Substitutions in a minibinder against a Caenorhabditis SXP/RAL-2 family protein

The binder covers a largely helical surface on the Ani s 5-like cation-binding domain of a Caenorhabditis SXP/RAL-2 family protein. This surface comprises a hydrophobic strip, charged residues alongside it and a short loop. The binder has 68 residues and three helices. All structures and binding changes described here are computational predictions, not experimental observations.

Target sequence: MKFLFLLATLLAIRVLADKPKLSEEKVDADLLALGLKQKTLDQINEYWHNYHKEMAAAELVEKVLQKKGIVEAMSERQHDLNTEFFSKLPEDQEEIYSKYVNEHLAAF

Starting binder: MNIEDLTKEEFIEIAKNAKRALKKLAEAQGRDPNLSFPELLREIAEGANPAAVEKIIELWDKWAKELQ

Modelled complex:
């Protein structure tokens, strides 16, 4: 169950990072209104901000070095770190976040 | 994007994020994550353009005080 949720979370973050239709401010407000704690929200936002910067840097390093596989290896490592990060959140908080992301990513 | 097109500030920001990424990759691969950025970069540079590797390291060394 958490593996499928984590995949949906990764996809949502990539879409939001490119040209999101939802502002970060609105997402934060919605999550708080759903019962996410400010501390948990701050931890999640810091995690994703670092994730995006690290992947962008890996992409640039791969392009400059003209060497394939760096971004792929980073993606595989980041997938494991994603699982670890969310598994440490309180279950009720993780559930609020995953439901919100899946509802806005899937659009059913 | 060419490394030469980056401003000083752009390079510093990217290099800091690249170091964090390479540390995490080293951990995943059972390598020493506490190596310097040039050392971490050289570990992944097999098959890379040698001139590009040295240019990144040259810029890193130039601004090392600000990349701490």
């Amino acid at each position: 169950m958490k593996f499928l949720f984590l995949l949906a979370t990764l996809l949502a973050i990539r879409v939001l990072a490119d040209k999101p239709k939802l502002s970060e401010e609105k997402v934060d407000a919605d999550l708080l209104a759903l019962g996410l704690k400010q501390k948990t929200l701050d931890q999640i936002n810091e995690y994703w901000h670092n994730y995006h910067k690290e992947m962008a840097a890996a992409e640039l390093v791969e392009k400059v070095l003209q060497k394939k596989g760096i971004v792929e290896a980073m993606s595989e490592r980041q997938h494991d770190l994603n699982t670890e990060f969310f598994s440490k959140l309180p279950e009720d908080q993780e559930e609020i976040y995953s439901k919100y992301v899946n509802e806005h990513l899937a659009a059913f | 994007m060419n490394i030469e097109d980056l401003t000083k500030e752009e390079f510093i920001e990217i290099a800091k994020n690249a170091k964090r990424a390479l540390k995490k990759l080293a951990e995943a691969q059972g390598r020493d994550p506490n190596l310097s950025f040039p050392e971490l970069l050289r570990e992944i540079a097999e098959g890379a353009n040698p001139a590009a590797v040295e240019k990144i390291i040259e810029l890193w060394d130039k601004w090392a005080k600000e990349l701490q």

Substitutions are always in the binder, and each candidate is built on the best design so far.

1. R20K/K24E changes two residues in the binder's first helix. Both pack against target Glu54 and form salt bridges with it, and Lys24 also touches target Leu81. Benchmarked against the starting design, the candidate ranks lower for predicted binding. The model cannot place it reliably. A new negative charge near Glu54 may be repulsive, although the two substitutions cannot be separated.

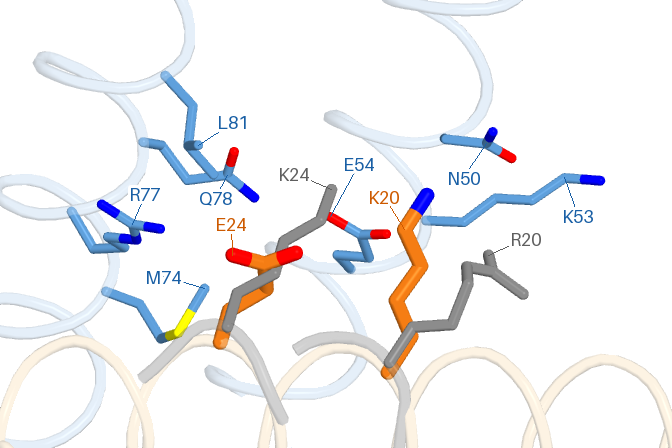
R20K/K24E overlaid on the earlier pose near target Glu54 and Leu81, with old side chains gray, new ones orange and target residues blue. Throughout, dashed lines are the polar contacts of just the one model drawn; the text counts only contacts that most of the models share.

2. I14L/N17Q/L40F/E46S alters Ile14, which packs on target Ala57 and Leu60; Asn17, which rests on target Lys53; Leu40, which has no consistent target contact; and Glu46, whose backbone hydrogen-bonds to target Lys67. Predicted affinity goes down. No dependable pose emerges, so the loss cannot be traced to any one substitution.

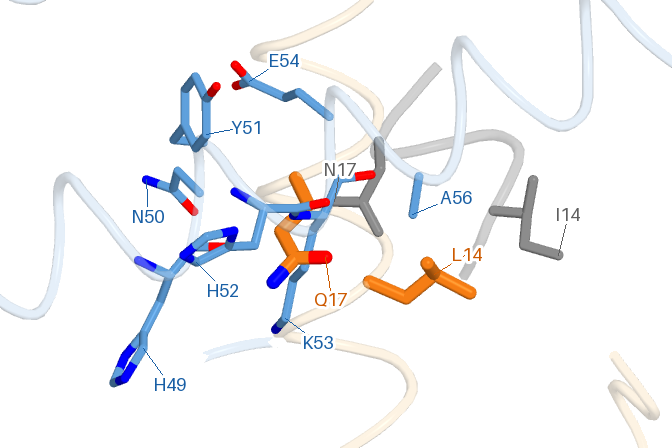
I14L/N17Q overlaid on the earlier pose near target His49, Asn50, Lys53 and Glu54.

3. E13Y replaces a first-helix glutamate that forms a salt bridge with target Lys53. In predicted binding, the advantage goes to the starting design. The candidate's placement is uncertain, but neutral tyrosine cannot supply the charge pairing, which plausibly helps to anchor this pose.

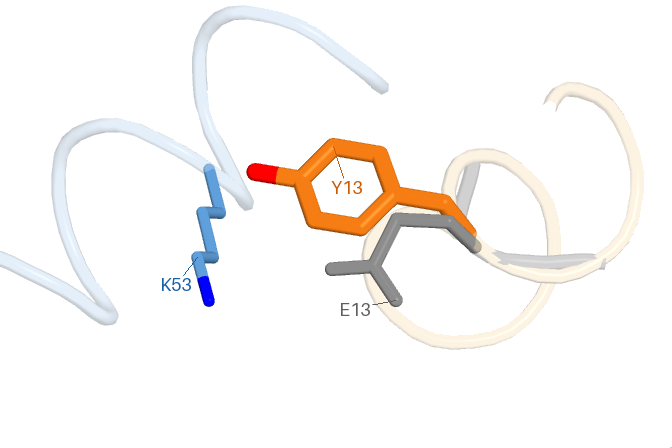
E13Y overlaid on the earlier pose beside target Lys53.

4. K24S/A48S changes Lys24, which contacts target Glu54 and Leu81, and Ala48, a loop residue packed on target Leu65. The model expects binding to rise, and both substitutions are carried forward. Ser24 hydrogen-bonds to target Arg77 through its side chain and backbone, while Ser48 only grazes Leu65 and Lys67. Binder Leu41 and Ala45 now pack on Leu65, and binder Glu46 forms a salt bridge with Lys67, although several backbone hydrogen bonds to this region disappear. Removing a positive charge near Arg77 may help, but neither serine is tested alone.

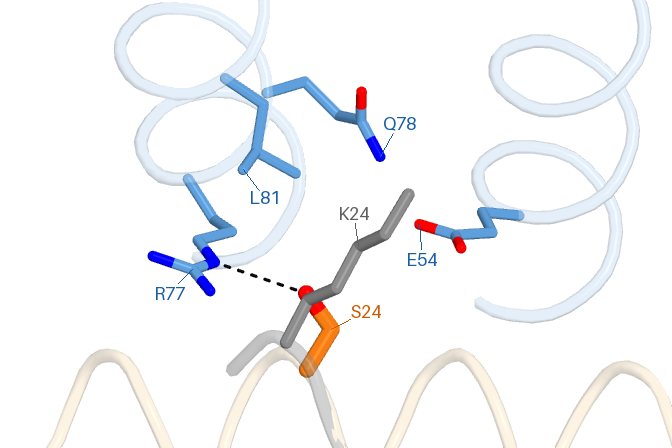
K24S with target Glu54, Arg77, Gln78 and Leu81.

5. A18K/E46D changes Ala18, which lightly touches target Ala57 and Val61, and Glu46, the loop residue paired with target Lys67. The candidate ranks far below the best design so far for predicted binding, and has no reliable pose. A long, charged lysine probably suits that hydrophobic patch poorly, though the shorter acid at position 46 could also contribute.

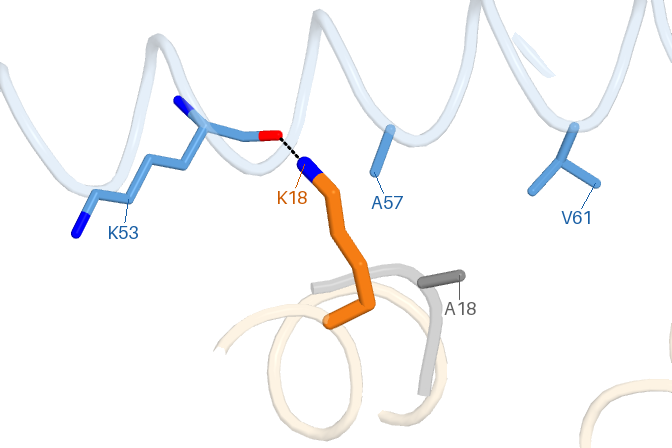
A18K with target Lys53, Ala57 and Val61.

6. I44V/A45V alters neighbors in the binder's second helix that pack on target Ile70 and Leu65, respectively. Predicted affinity drops sharply, and the model finds no convincing placement. Valine shortens one side chain and enlarges the other, and its branching is unfavorable in helices. Any of these effects could be responsible.

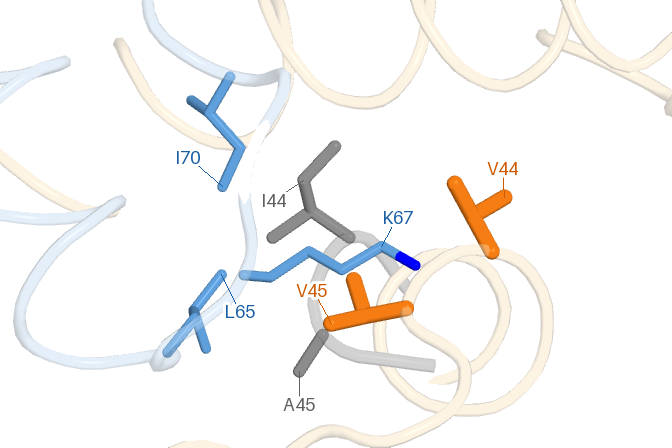
I44V/A45V with target Leu65, Lys67 and Ile70.

7. A52H replaces a third-helix alanine that just reaches target Val64. The predicted binding comparison favors the best design so far. His52 also makes only slight contact with Val64. Binder Asn49 loses its contacts with target Val64 and Leu65, the Glu46 salt bridge breaks, and binder Arg20 approaches the like charge of target Lys53. These costs appear to outweigh new contacts from binder Met1 and Ser24.

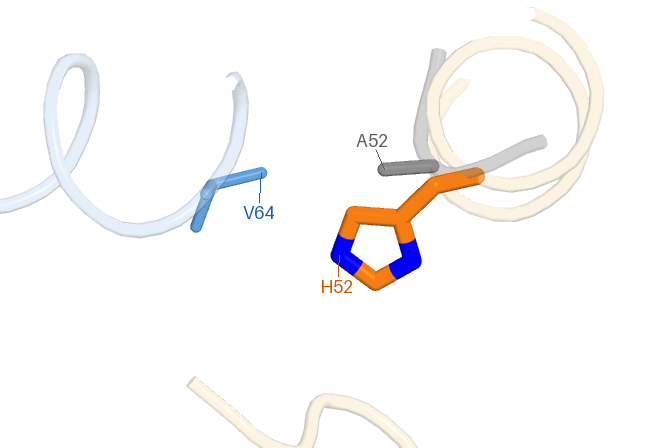
A52H beside target Val64.

8. N17D puts a negative charge on a first-helix position that brushes target Lys53 and Ala57. The model expects binding to fall steeply and gives no trustworthy pose. The contacts do not explain this, since an acid near Lys53 would seem reasonable.

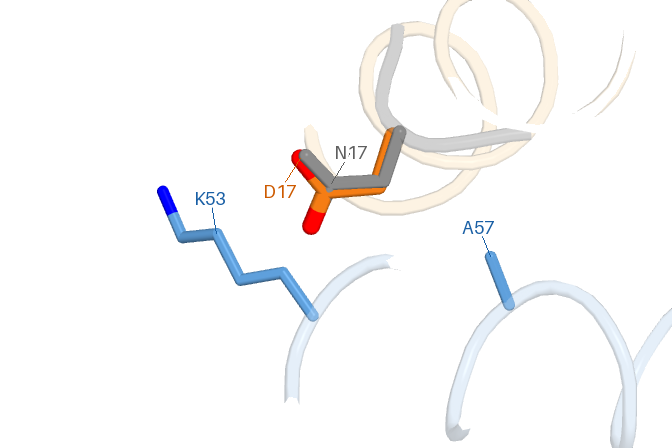
N17D with target Lys53 and Ala57.

9. S24F/A28Q changes two first-helix residues that meet target Arg77, Ser24 by hydrogen bonding and Ala28 by packing. Against the best design so far, the candidate ranks much lower for predicted binding and cannot be positioned with confidence. Both side chains grow and the serine hydroxyl is lost, so crowding or lost hydrogen bonding could be involved.

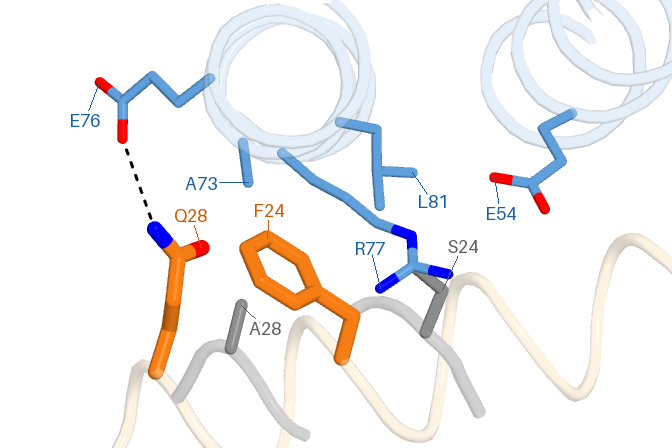
S24F/A28Q with target Glu54, Ala73, Arg77 and Leu81.

10. N17D/A45S changes Asn17, at the edge of target Lys53 and Ala57, together with Ala45, which packs on target Leu65. Predicted affinity goes up, and both substitutions are kept. Asp17 forms a salt bridge with Lys53, and Ser45 stays packed on Leu65. Binder Ser24 gains a hydrogen bond to target Glu54, while binder Ile14 leaves target Leu60. Only Ser45 distinguishes this design from candidate 8, so it makes the difference when Asp17 is present, though its own contacts do not show why.

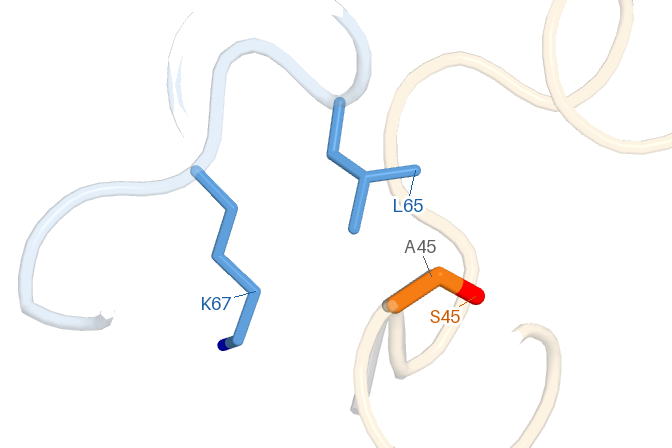
A45S with target Leu65 and Lys67.

11. K19H/I44E/E46D/A52H changes Lys19, which has no lasting target contact; Ile44, packed on target Ile70; Glu46, packed and charge-paired with target Lys67; and Ala52, which grazes target Val64. The predicted binding advantage goes to the candidate, and all four substitutions are carried forward.

The binder shifts on the target. Glu44 packs on Leu65 and hydrogen-bonds to Lys67 through its backbone, while His52 hydrogen-bonds to the Val64 backbone and packs on Leu65 and target Gln66. Binder Met1 trades target Leu60 for Val64 and gains backbone hydrogen bonds with target Lys63 and Gln66. Asp46 hardly reaches Lys67, His19 remains out of contact, and the Asp17 salt bridge and the bond from Ser24 to Glu54 are lost. The gain probably reflects a better fit around the target loop, but it belongs to the combination, since A52H alone was unfavorable in candidate 7.

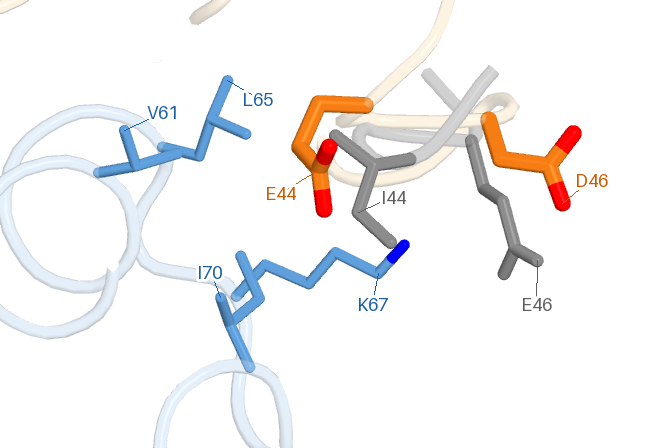
I44E/E46D with target Val61, Leu65, Lys67 and Ile70.

12. L25R replaces a first-helix leucine that now packs on target Ala57, Ala58 and Val61. The model expects binding to fall. Arg25 touches the same residues, but binder Ala28 loses target Arg77, and binder Glu44 moves from target Leu65 to Val61. Arginine's hydrocarbon stem can apparently stand in for some packing, while its length and charge probably fit this nonpolar patch less well.

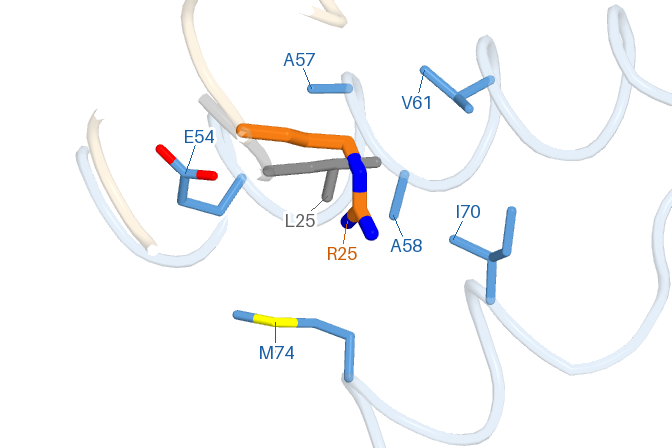
L25R with target Ala57, Ala58, Val61 and Met74.

13. I14L exchanges a first-helix isoleucine that skims target Val64 for its isomer. The candidate ranks about level with the best design so far for predicted binding and is not adopted. Leu14 packs more fully on Val64, but binder Met1 loses its backbone hydrogen bond with target Lys63. The two effects may cancel.

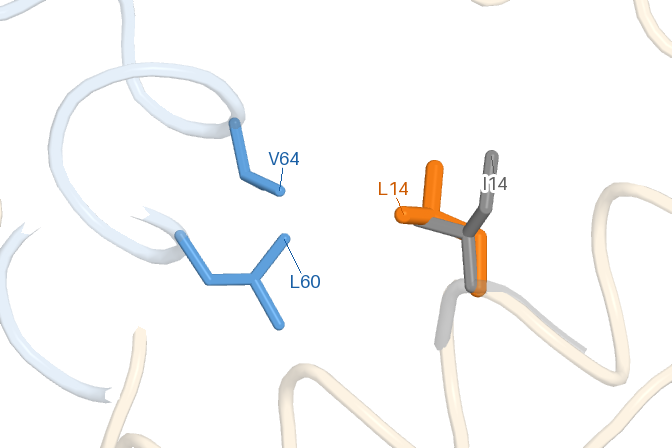
I14L with target Leu60 and Val64.

14. L25F places an aromatic ring where Leu25 packs on target Ala57, Ala58 and Val61. Predicted affinity is down by a wide margin, with no credible pose. Taken with L25R, this suggests that the patch needs leucine's size and shape, and that hydrophobicity alone is insufficient.

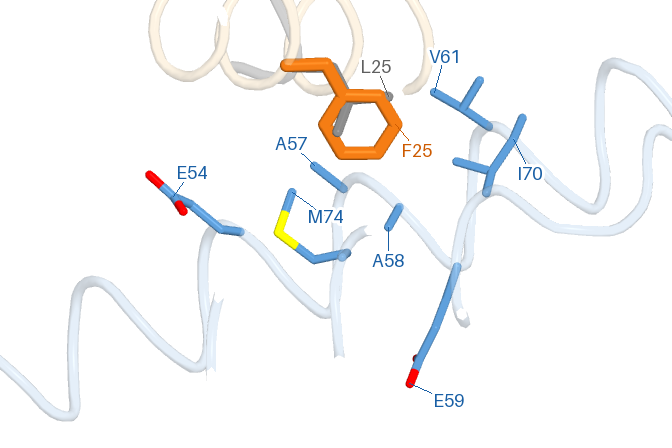
L25F overlaid on the earlier pose near target Ala57, Ala58, Val61 and Met74.

15. A18V/A64G changes binder Ala18, which lightly touches target Leu60, Val61 and Val64, and binder Ala64, a third-helix residue without steady target contact. For predicted binding, the best design so far keeps the advantage. Val18 packs on Leu60 and Gly64 stays out of contact, while binder Met1 loses its bond to target Lys63. Valine may nudge the binder out of position, or glycine may loosen its helix.

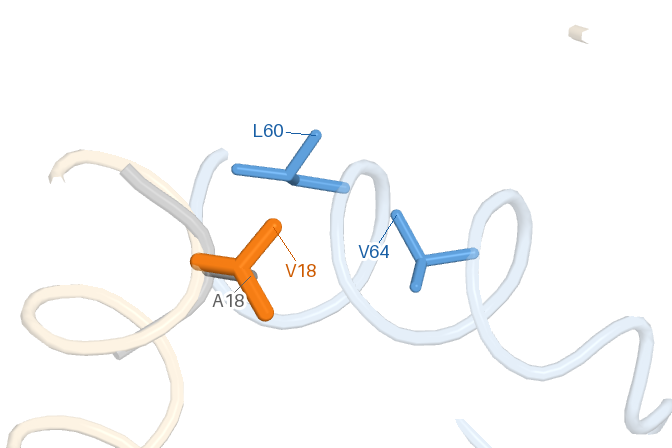
A18V with target Leu60 and Val64.

16. E44N shortens and neutralizes Glu44, which packs on target Leu65 and makes a backbone hydrogen bond to target Lys67. The model expects a large fall in binding. Asn44 keeps that bond but loses the packing. Binder Leu25 leaves target Ala57 and Ala58 for Ile70 and Met74, and binder Met1 loses its bond to target Lys63, although binder Asn49 gains one to target Gln66. Glutamate's reach, and perhaps its charge near Lys67, seems to help maintain this alignment.

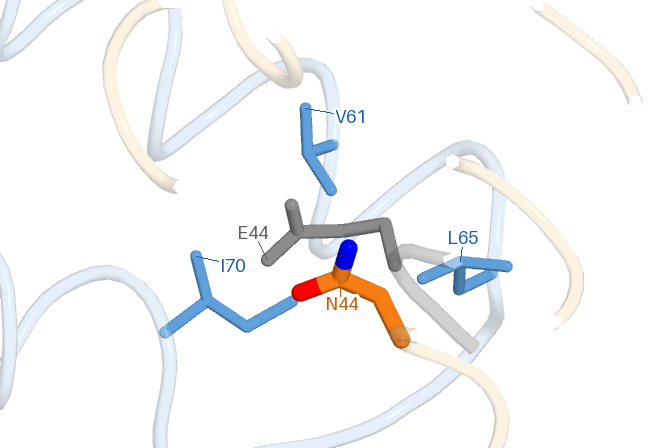
E44N with target Val61, Leu65 and Ile70.

17. A28W enlarges Ala28, which packs on target Arg77 and hydrogen-bonds to it through the backbone. Compared with the best design so far, the candidate ranks lower for predicted binding. Trp28 spreads over target Ala73, Met74 and Arg77, but the hydrogen bond disappears and binder Leu25 loses target Ala57. The ring may prop the first helix away from the target, costing more than the added contact provides.

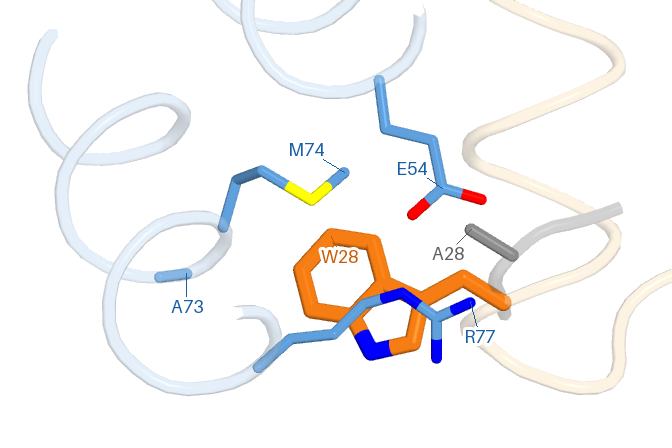
A28W with target Ala73, Met74 and Arg77.

18. H52L replaces the histidine that hydrogen-bonds to the backbone of target Val64 and packs on target Leu65 and Gln66. Predicted affinity falls markedly, and the pose becomes indeterminate. Leucine's side chain cannot donate a hydrogen bond, which suggests that the shifted pose relies on this polar contact.

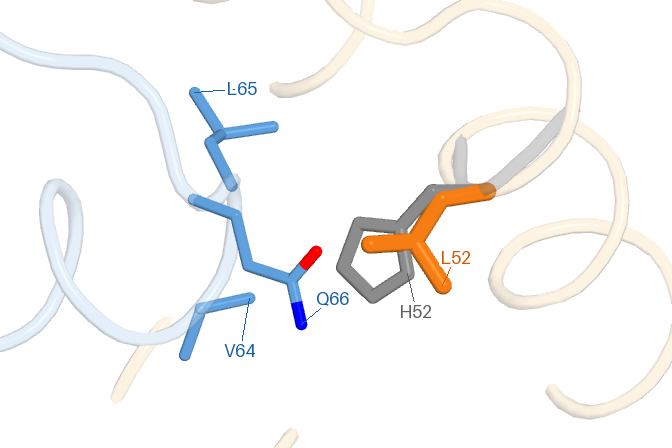
H52L overlaid on the earlier pose near target Val64, Leu65 and Gln66.

19. S24I replaces a serine that, since the shift, only brushes target Lys53 and Ala57. The predicted binding comparison favors the candidate, and the substitution is kept. Ile24 packs on target Lys53, Glu54 and Ala57. With serine no longer hydrogen-bonding here, a medium-sized nonpolar side chain probably fills the space against the alanine and the hydrocarbon stems of the two charged residues.

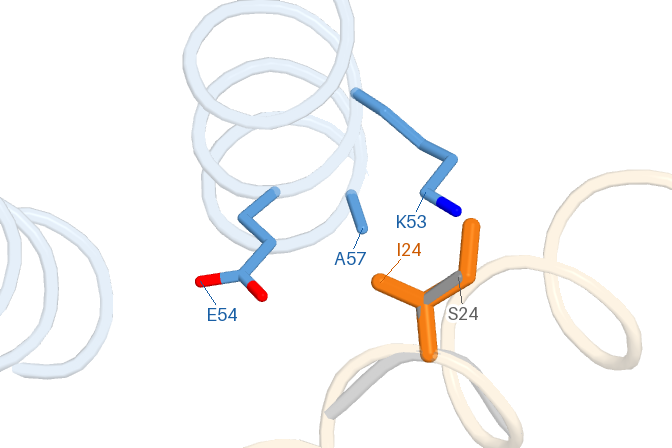
S24I with target Lys53, Glu54 and Ala57.

Candidate 19 is the best design overall. It has a confidently modelled interface and is predicted to bind far better than the start, from which it differs by N17D/K19H/K24I/I44E/A45S/E46D/A48S/A52H.

Final binder: MNIEDLTKEEFIEIAKDAHRALKILAEAQGRDPNLSFPELLREESDGSNPAHVEKIIELWDKWAKELQ

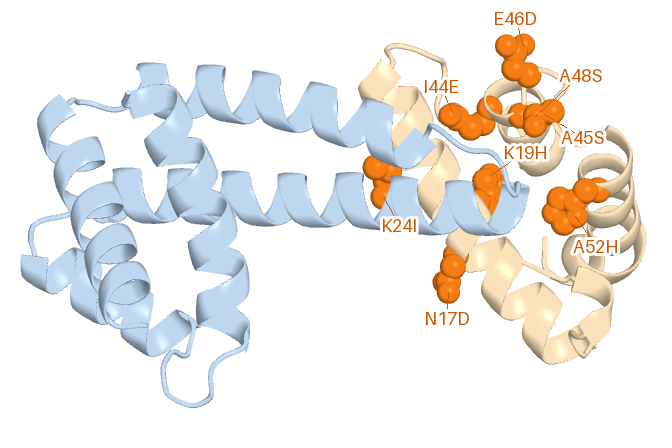
The final complex, with the target pale blue, the binder pale orange and side chains that differ from the start as orange spheres.

For this target, the predictions favor compact nonpolar side chains along the helical strip. Binder Ala21, Leu22, Ile24 and Leu25 together cover target Lys53, Glu54, Ala57, Ala58 and Val61, while a small Ala28 lets the backbone reach target Arg77.

Around the target loop, they favor packing combined with hydrogen bonds. Binder Leu41, the long Glu44 and the small Ser45 surround target Leu65, and binder Ser48 rests on target Lys67. Polar Asn49 and His52 bond to the target backbone from Val64 to Gln66, and the backbones of binder Met1, Glu44 and Ser45 add further hydrogen bonds. No salt bridge features in the final interface.

In this pose, the predictions argue against arginine or phenylalanine at binder position 25, tryptophan at 28, asparagine at 44 and leucine at 52. Enlarging Ala18 is also suspect, although it is only tested alongside other changes. These preferences depend on context, since Asp17 and His52 each lower predicted binding when introduced alone, yet belong to combinations that raise it.